# Side-chain changes in a minibinder against a Nautiliaceae cofactor biosynthesis protein

The target was a dinitrogenase iron-molybdenum cofactor biosynthesis domain-containing protein from Nautiliaceae.

Target sequence: MKIAFPTNNKKTIAQHIGLSKGFLIVDTDTNEKIYLENPVMKEVQEKHIKLNGDCGEHGLGTGRVVPPMLKEAGVDAFVGREFGEGMLGNLEYVGIKTIVTDETDIDSFIKNFKI

Starting binder sequence: SPTVFQILNRLVREAPSPGMRRSFEKHRDWFRRKYAPDGDESVTVEQLSDDDKWSLQMLQLISEIMLAQHQ

Predicted structure:
Amino acid sequence: MKIAFPTNNKKTIAQHIGLSKGFLIVDTDTNEKIYLENPVMKEVQEKHIKLNGDCGEHGLGTGRVVPPMLKEAGVDAFVGREFGEGMLGNLEYVGIKTIVTDETDIDSFIKNFKI
Amino acid sequence: SPTVFQILNRLVREAPSPGMRRSFEKHRDWFRRKYAPDGDESVTVEQLSDDDKWSLQMLQLISEIMLAQHQ
């Protein structure tokens, strides 16, 4: 199964999903890892984004853009420290299971998950 | 240079919409729980973890973009 983690360093689970640099996708059957940049935060850094103050998560649209992207990459589950309502709903809508954790280390989470 | 909470307070004060204000307040509340649980808001940017520095930098950038778009 493929599990996605929001991350700023490819090692730890980022607290703020919408602000993360990207997503580490771990295939628990093969142990292969794929890293996807957060396309919304890339556009923020380039100042190429139109922001809407009516949307949650700073009007960025991360909760709309990222779940379809992860589904297309074959993600089965998304692990986070805390979910905004929009992100949570959109992940579930595309069929990605959401998992809340207090763990901060990605490798530790994977080890405990495989028990 | 400003403290982390001087920066966050400015983001909230200058937020151009109620939705942005709530979002900045939610992040400020999170920073308070981690870095000022006793009410001491003197933490500097240099004292933040790398992840939290990134988050703060992105919040500032978002504020800049929003303010520029509300011309």
């Amino acid at each position: 199964m493929k599990i996605a983690f929001p991350t700023n360093n490819k090692k730890t689970i980022a607290q703020h999903i919408g602000l993360s640099k990207g997503f580490l996708i771990v295939d628990t059957d093969t142990n292969e890892k794929i890293y996807l940049e957060n396309p919304v935060m890339k556009e923020v850094q380039e100042k190429h984004i139109k922001l809407n103050g009516d949307c949650g998560e700073h009007g960025l649209g991360t909760g709309r853009v990222v779940p379809p992207m992860l589904k297309e990459a074959g993600v089965d589950a998304f692990v986070g420290r805390e979910f905004g309502e929009g992100m949570l709903g959109n992940l579930e809508y595309v069929g990605i299971k959401t998992i809340v954790t207090d763990e901060t280390d990605i490798d530790s989470f994977i080890k405990n998950f495989k028990i | 240079s400003p403290t982390v909470f001087q920066i966050l307070n400015r983001l909230v004060r200058e937020a151009p919409s109620p939705g942005m204000r709530r979002s900045f307040e939610k992040h400020r509340d999170w920073f308070r729980r981690k870095y000022a649980p006793d009410g001491d808001e003197s933490v500097t940017v240099e004292q933040l973890s790398d992840d939290d520095k990134w988050s703060l930098q992105m919040l500032q950038l978002i504020s800049e973009i929003m303010l520029a778009q509300h011309q």

All structures and effects on binding described here were computed, and none was measured.

## Trial 1: H27Y

H27Y gave a better predicted binder than the starting design and became the running best. In the binder's second helix, histidine had rested against target H16. Tyrosine kept that contact and also reached target L19. Its larger ring probably helped by covering more of the leucine's nonpolar surface.

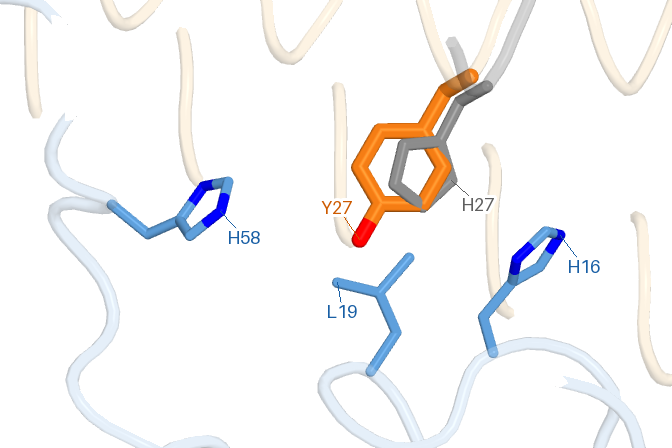
H27Y beside target H16, L19 and H58, with the old side chain in gray, the new one in orange and target residues in blue. In every panel, a dashed line is a polar contact in that particular model; a bond that most other predictions lack is treated as absent in the text.

## Trial 2: D51Y + L59F

With D51Y + L59F, predicted affinity was far lower than for the running best. In the binder's third helix, D51 had hydrogen-bonded to target N8, and L59 had lain against target L19. The variant could not be placed reliably, so its contacts were unknown. Either aromatic ring may have been too bulky for its site.

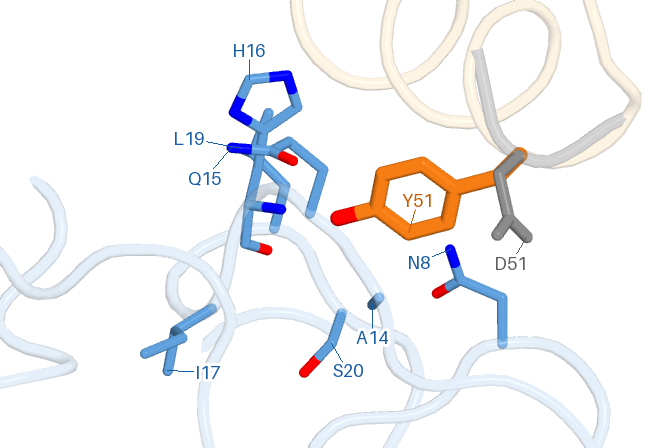
D51Y laid onto the earlier design's pose, near target N8, Q15, H16 and L19.

## Trial 3: S55A + Q69S

S55A + Q69S scored about level with the running best and was not kept. In the third helix, S55 had only grazed target H16 and L19, while alanine settled against H16. Near the end of that helix, serine lost Q69's hydrogen bonds to the backbone of target I49 and L51, along with its contact with K50. New hydrogen bonds elsewhere, including one from binder D52 to target H16, may have offset the losses.

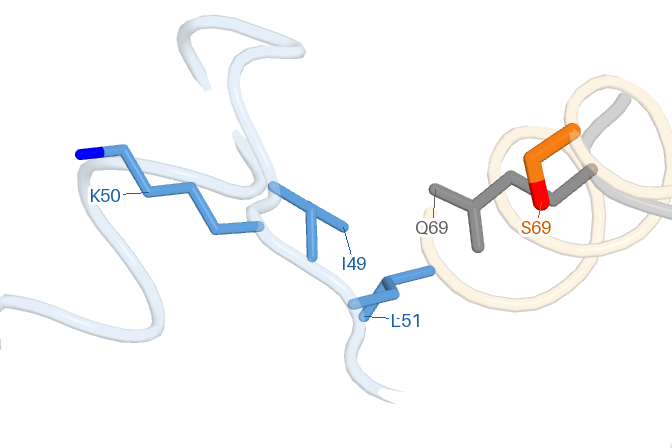
Q69S beside target I49, K50 and L51.

## Trial 4: S55Q + E64N

The modelled interaction became much weaker with S55Q + E64N. Binder S55 had sat at the edge of target H16 and L19, and E64, further along the third helix, had formed a salt bridge with target K47. No dependable binding arrangement emerged for the variant. A long glutamine might have crowded position 55, and asparagine both removed a charge and tends to destabilize helices, but these effects could not be separated.

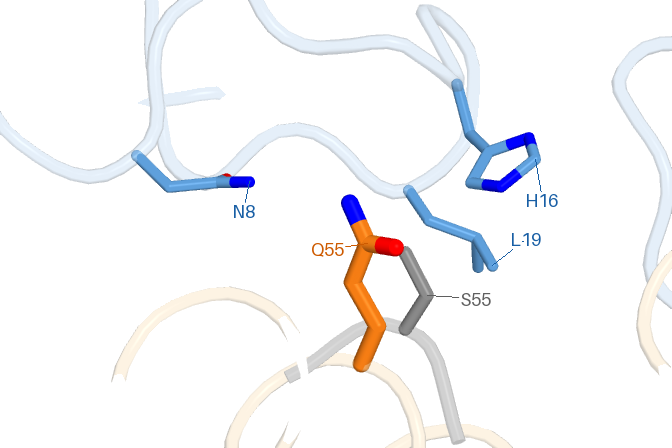
S55Q near target N8, H16 and L19.

## Trial 5: S17D + L59R

S17D + L59R was a far poorer predicted binder than the running best. In the binder loop before the second helix, aspartate still touched target G53 but lacked serine's hydrogen bond to its backbone. Arginine remained against target L19, while binder Y27 lost both of its target contacts. A positive charge beside the leucine, or a negative one near target D54, could have been responsible.

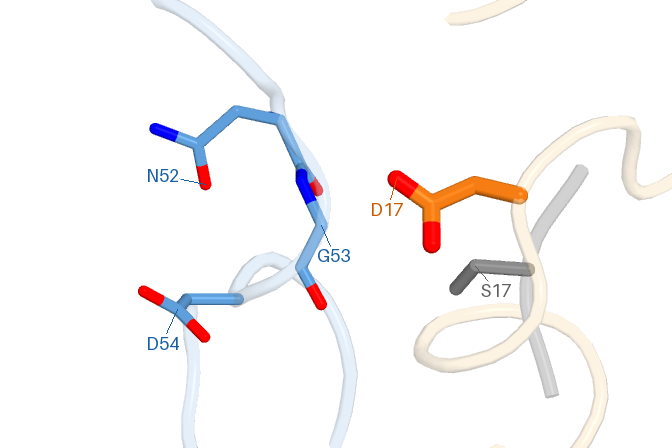
S17D beside target N52, G53 and D54.

## Trial 6: W30Y

W30Y left predicted affinity essentially unchanged and was not adopted. Tyrosine at this second-helix position leaned on target Q15 and H16, just as tryptophan had. The smaller ring apparently supplied enough flat surface for this pair of polar side chains.

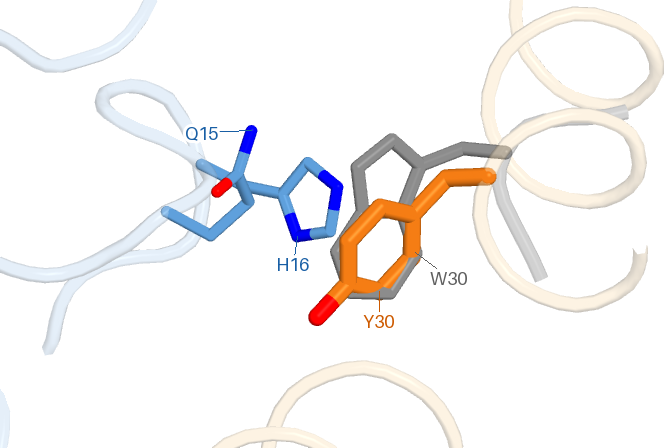
W30Y beside target Q15 and H16.

## Trial 7: Y27F + E64Q

Y27F + E64Q was predicted to bind about as tightly as the running best, which stayed in place. Phenylalanine preserved the contacts with target H16 and L19, suggesting that the ring at binder position 27 mattered more than the hydroxyl. Glutamine gave up the salt bridge to target K47 and found no stable partner. Exposed salt bridges compete with water and often contribute little, which may explain the tolerance.

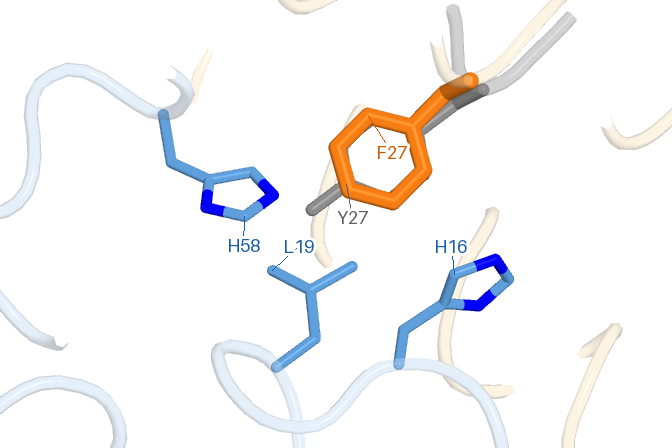
Y27F beside target H16, L19 and H58.

## Trial 8: S17N + E64Q

S17N + E64Q made no clear difference to the modelled interaction and was set aside. Asparagine in the binder loop only brushed target G53, without serine's hydrogen bond, and the salt bridge to target K47 was again absent. Meanwhile, binder M20 met target D54, and binder F24 and Y27 met target C55. These gains may have compensated, or the lost bonds may have been worth little.

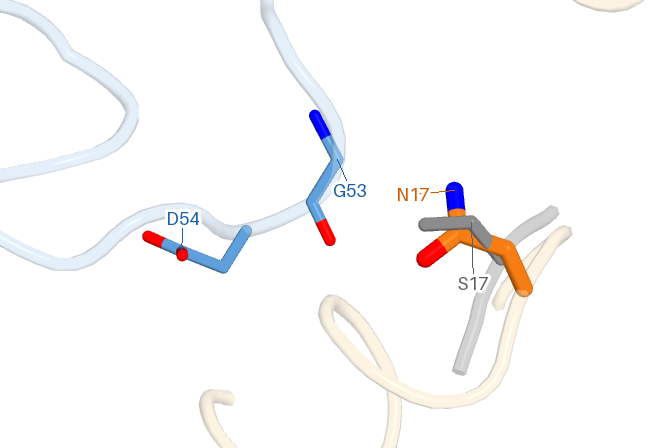
S17N beside target G53 and D54.

## Trial 9: L59I + Q69L

L59I + Q69L scored below the running best. Isoleucine still touched target L19, but leucine at binder position 69 could not reproduce glutamine's hydrogen bonds and made no lasting contact. Binder I65 moved from target L51 to I49, and binder S17 left target G53. Since Q69's bonds had been lost in trial 3 without a net penalty, isoleucine's branched shape was a plausible cause, though it was not tested alone.

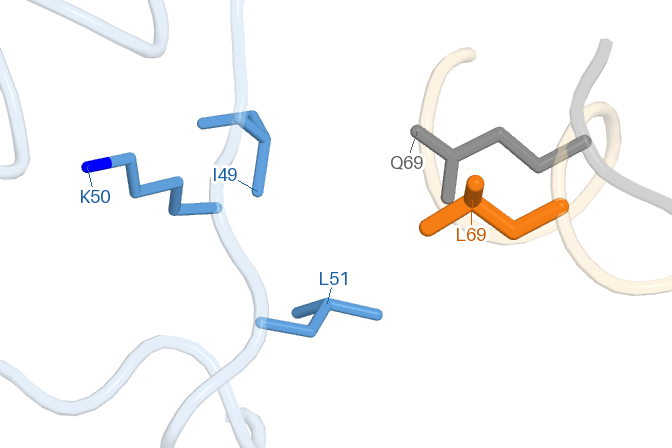
Q69L beside target I49, K50 and L51.

## Trial 10: G19D + Q69N

Predicted affinity held roughly steady with G19D + Q69N, and the running best was retained. Early in the binder's second helix, glycine had skimmed target D54, C55 and G56, whereas aspartate made only marginal contact with target E57. Asparagine, shorter than glutamine, lost the hydrogen bonds to target I49 and L51. The binder also shifted and shed contacts with target G53 and L51. The contacts did not explain why this cost so little.

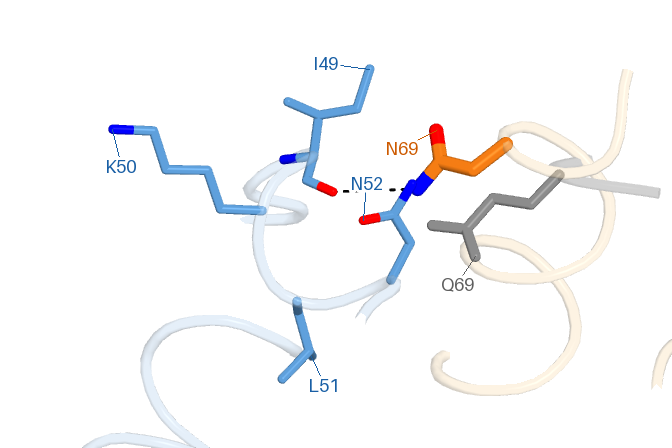
Q69N beside target I49, K50, L51 and N52.

## Trial 11: W54M + M58F

W54M + M58F was predicted to bind much more weakly than the running best. From the third helix, W54 had spanned target N8, K21 and Q45 and hydrogen-bonded to the backbone of target L19. Methionine retained only the N8 contact. One turn along, phenylalanine kept M58's contact with target M41 but exchanged Q45 for K21. Losing tryptophan's broad ring and hydrogen-bond donor seemed the likelier cause, although phenylalanine may have contributed.

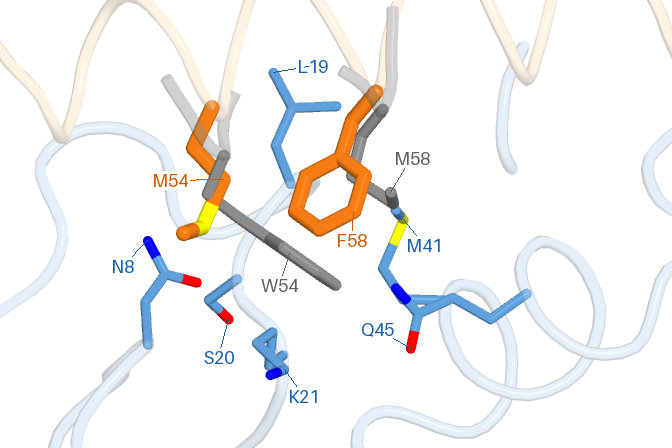
W54M and M58F among target N8, L19, K21, M41 and Q45.

## Trial 12: L59I + I65V

The modelled interaction weakened with L59I + I65V. Isoleucine at binder position 59 again stayed against target L19. Late in the third helix, I65 had fitted among target V44, K47 and L51, but the shorter valine touched only I49. Poorer filling of that largely nonpolar site could explain the decline, as could L59I, which was also present in trial 9.

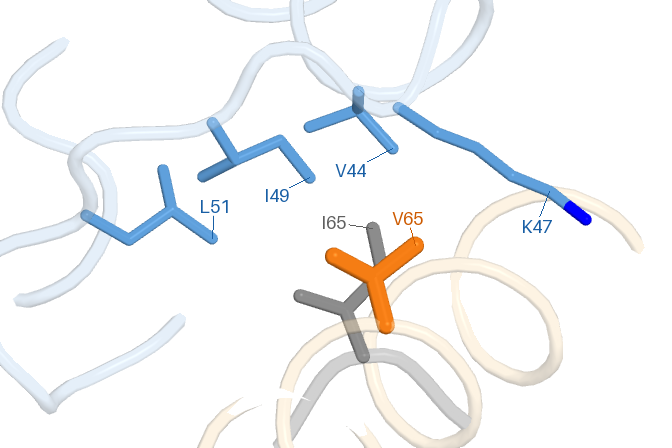
I65V among target V44, K47, I49 and L51.

## Trial 13: D51N

D51N was a poorer predicted binder than the running best. Asparagine kept the hydrogen bond to target N8 and added one to target T12, while binder M20 and S23 gained contacts with the target loop from G53 to C55. These contacts did not account for the decline. Aspartate's charge may have strengthened its hydrogen bonding or stabilized the start of the binder's third helix.

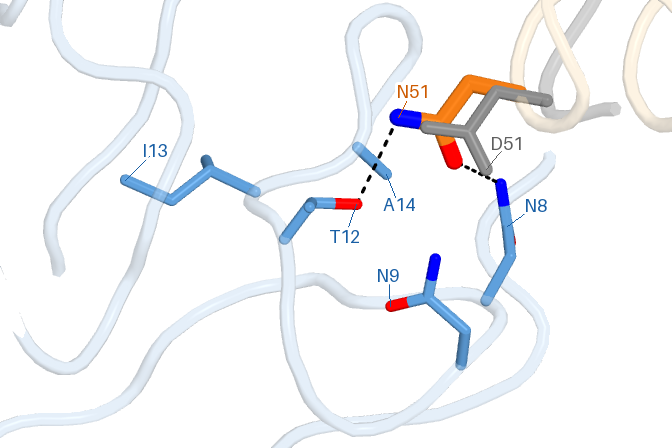
D51N beside target N8, N9, T12, I13 and A14.

## Trial 14: I62K + I65V

I62K + I65V scored far below the running best. In the third helix, I62 had nestled against target L51 and L60, whereas lysine scarcely reached target V44. Valine kept only the K47 contact of binder I65, and the binder shifted, pulling its L61 away from target V44. Placing a charge at a site formed by leucines probably added to any cost of shortening residue 65.

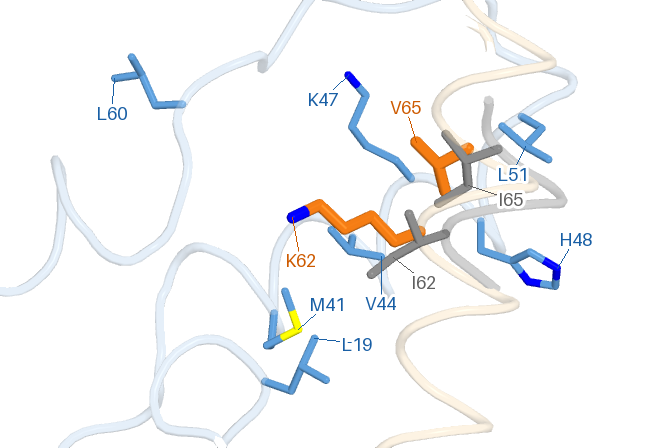
I62K and I65V near target V44, K47, L51 and L60.

## Trial 15: S23F + S55D

Predicted affinity was higher with S23F + S55D, which became the running best. In the second helix, S23 had made only glancing contact with target H58, while phenylalanine lay against target G59 and L60. Glycine leaves room for a ring, and leucine offers a nonpolar partner. Aspartate at binder position 55 came closer to target L19, and binder D51 and W54 gained hydrogen bonds to target T12 and N8, respectively. The new aromatic contact was an appealing explanation, but neither mutation was tested alone.

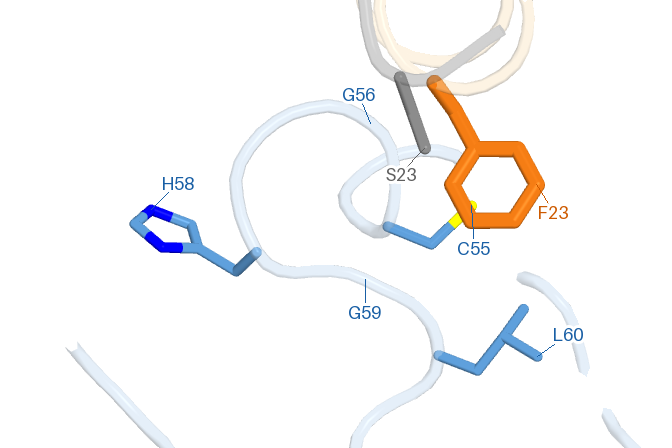
S23F beside target C55, G56, H58, G59 and L60.

## Trial 16: S17Y + R22T

S17Y + R22T was predicted to bind more tightly than the running best from trial 15, and replaced it. Binder S17 had by then retained only a faint contact with target G53. Tyrosine stretched along target N52, G53 and D54 and hydrogen-bonded to the backbone of N52. In the second helix, threonine gave up R22's salt bridge with target E57 and had no consistent partner. Binder M20 also formed a backbone-to-backbone hydrogen bond with target C55 and reached L60. Closer engagement of this target loop may have outweighed the lost salt bridge, though the two mutations were not separated.

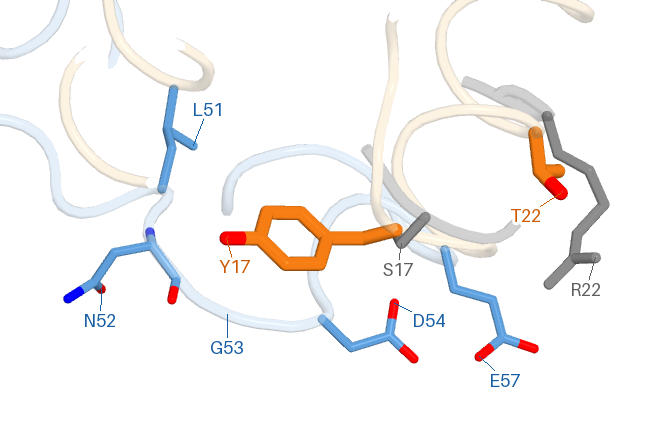
S17Y and R22T near target L51, N52, G53, D54 and E57.

## The final design and the target's preferences

The best design overall carried S17Y + R22T + S23F + H27Y + S55D. It was a far better predicted binder than the starting design, and its interface was modelled with confidence.

Final binder sequence: SPTVFQILNRLVREAPYPGMRTFFEKYRDWFRRKYAPDGDESVTVEQLSDDDKWDLQMLQLISEIMLAQHQ

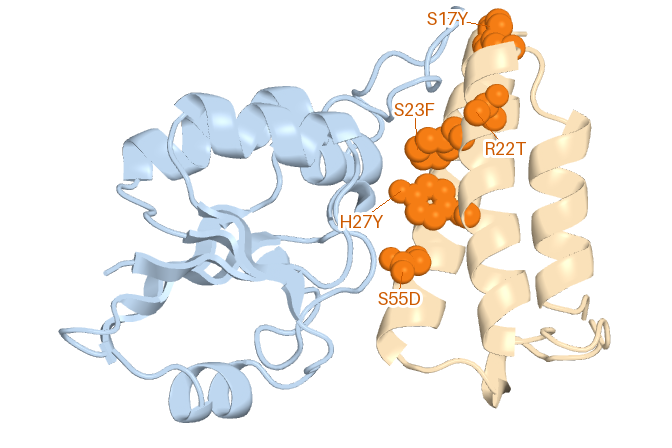
The final complex, with the target in pale blue, the binder in pale orange and side chains that differ from the start as orange spheres.

The predictions favored a largely nonpolar face on the binder's third helix. M58 met target M41, L59 met target L19, and L61, I62, I65 and M66 covered the region around target V44, L51 and L60. At the helix's near end, they favored tryptophan at 54, which combined broad contact with hydrogen bonding, and aspartate at 51, facing target N8 and T12.

Aromatic residues were favored in the binder's loop and second helix: tyrosine at 17 along target N52 to D54, phenylalanine at 23 over target G59 and L60, and rings at 27 and 30 around target H16. Tyrosine or phenylalanine served at 27, and tryptophan or tyrosine at 30. Position 55 accommodated the small side chains of serine, alanine and aspartate. The salt bridges from binder positions 22 and 64 and the hydrogen bonds from Q69 appeared dispensable in the combinations tried.

The predictions argued against replacing binder D51, even with asparagine. With less certainty, because these mutations came in pairs, they also argued against replacing W54 or L59, shortening I65, introducing glutamine at 55, or placing a positive charge against the target's leucines from position 59 or 62.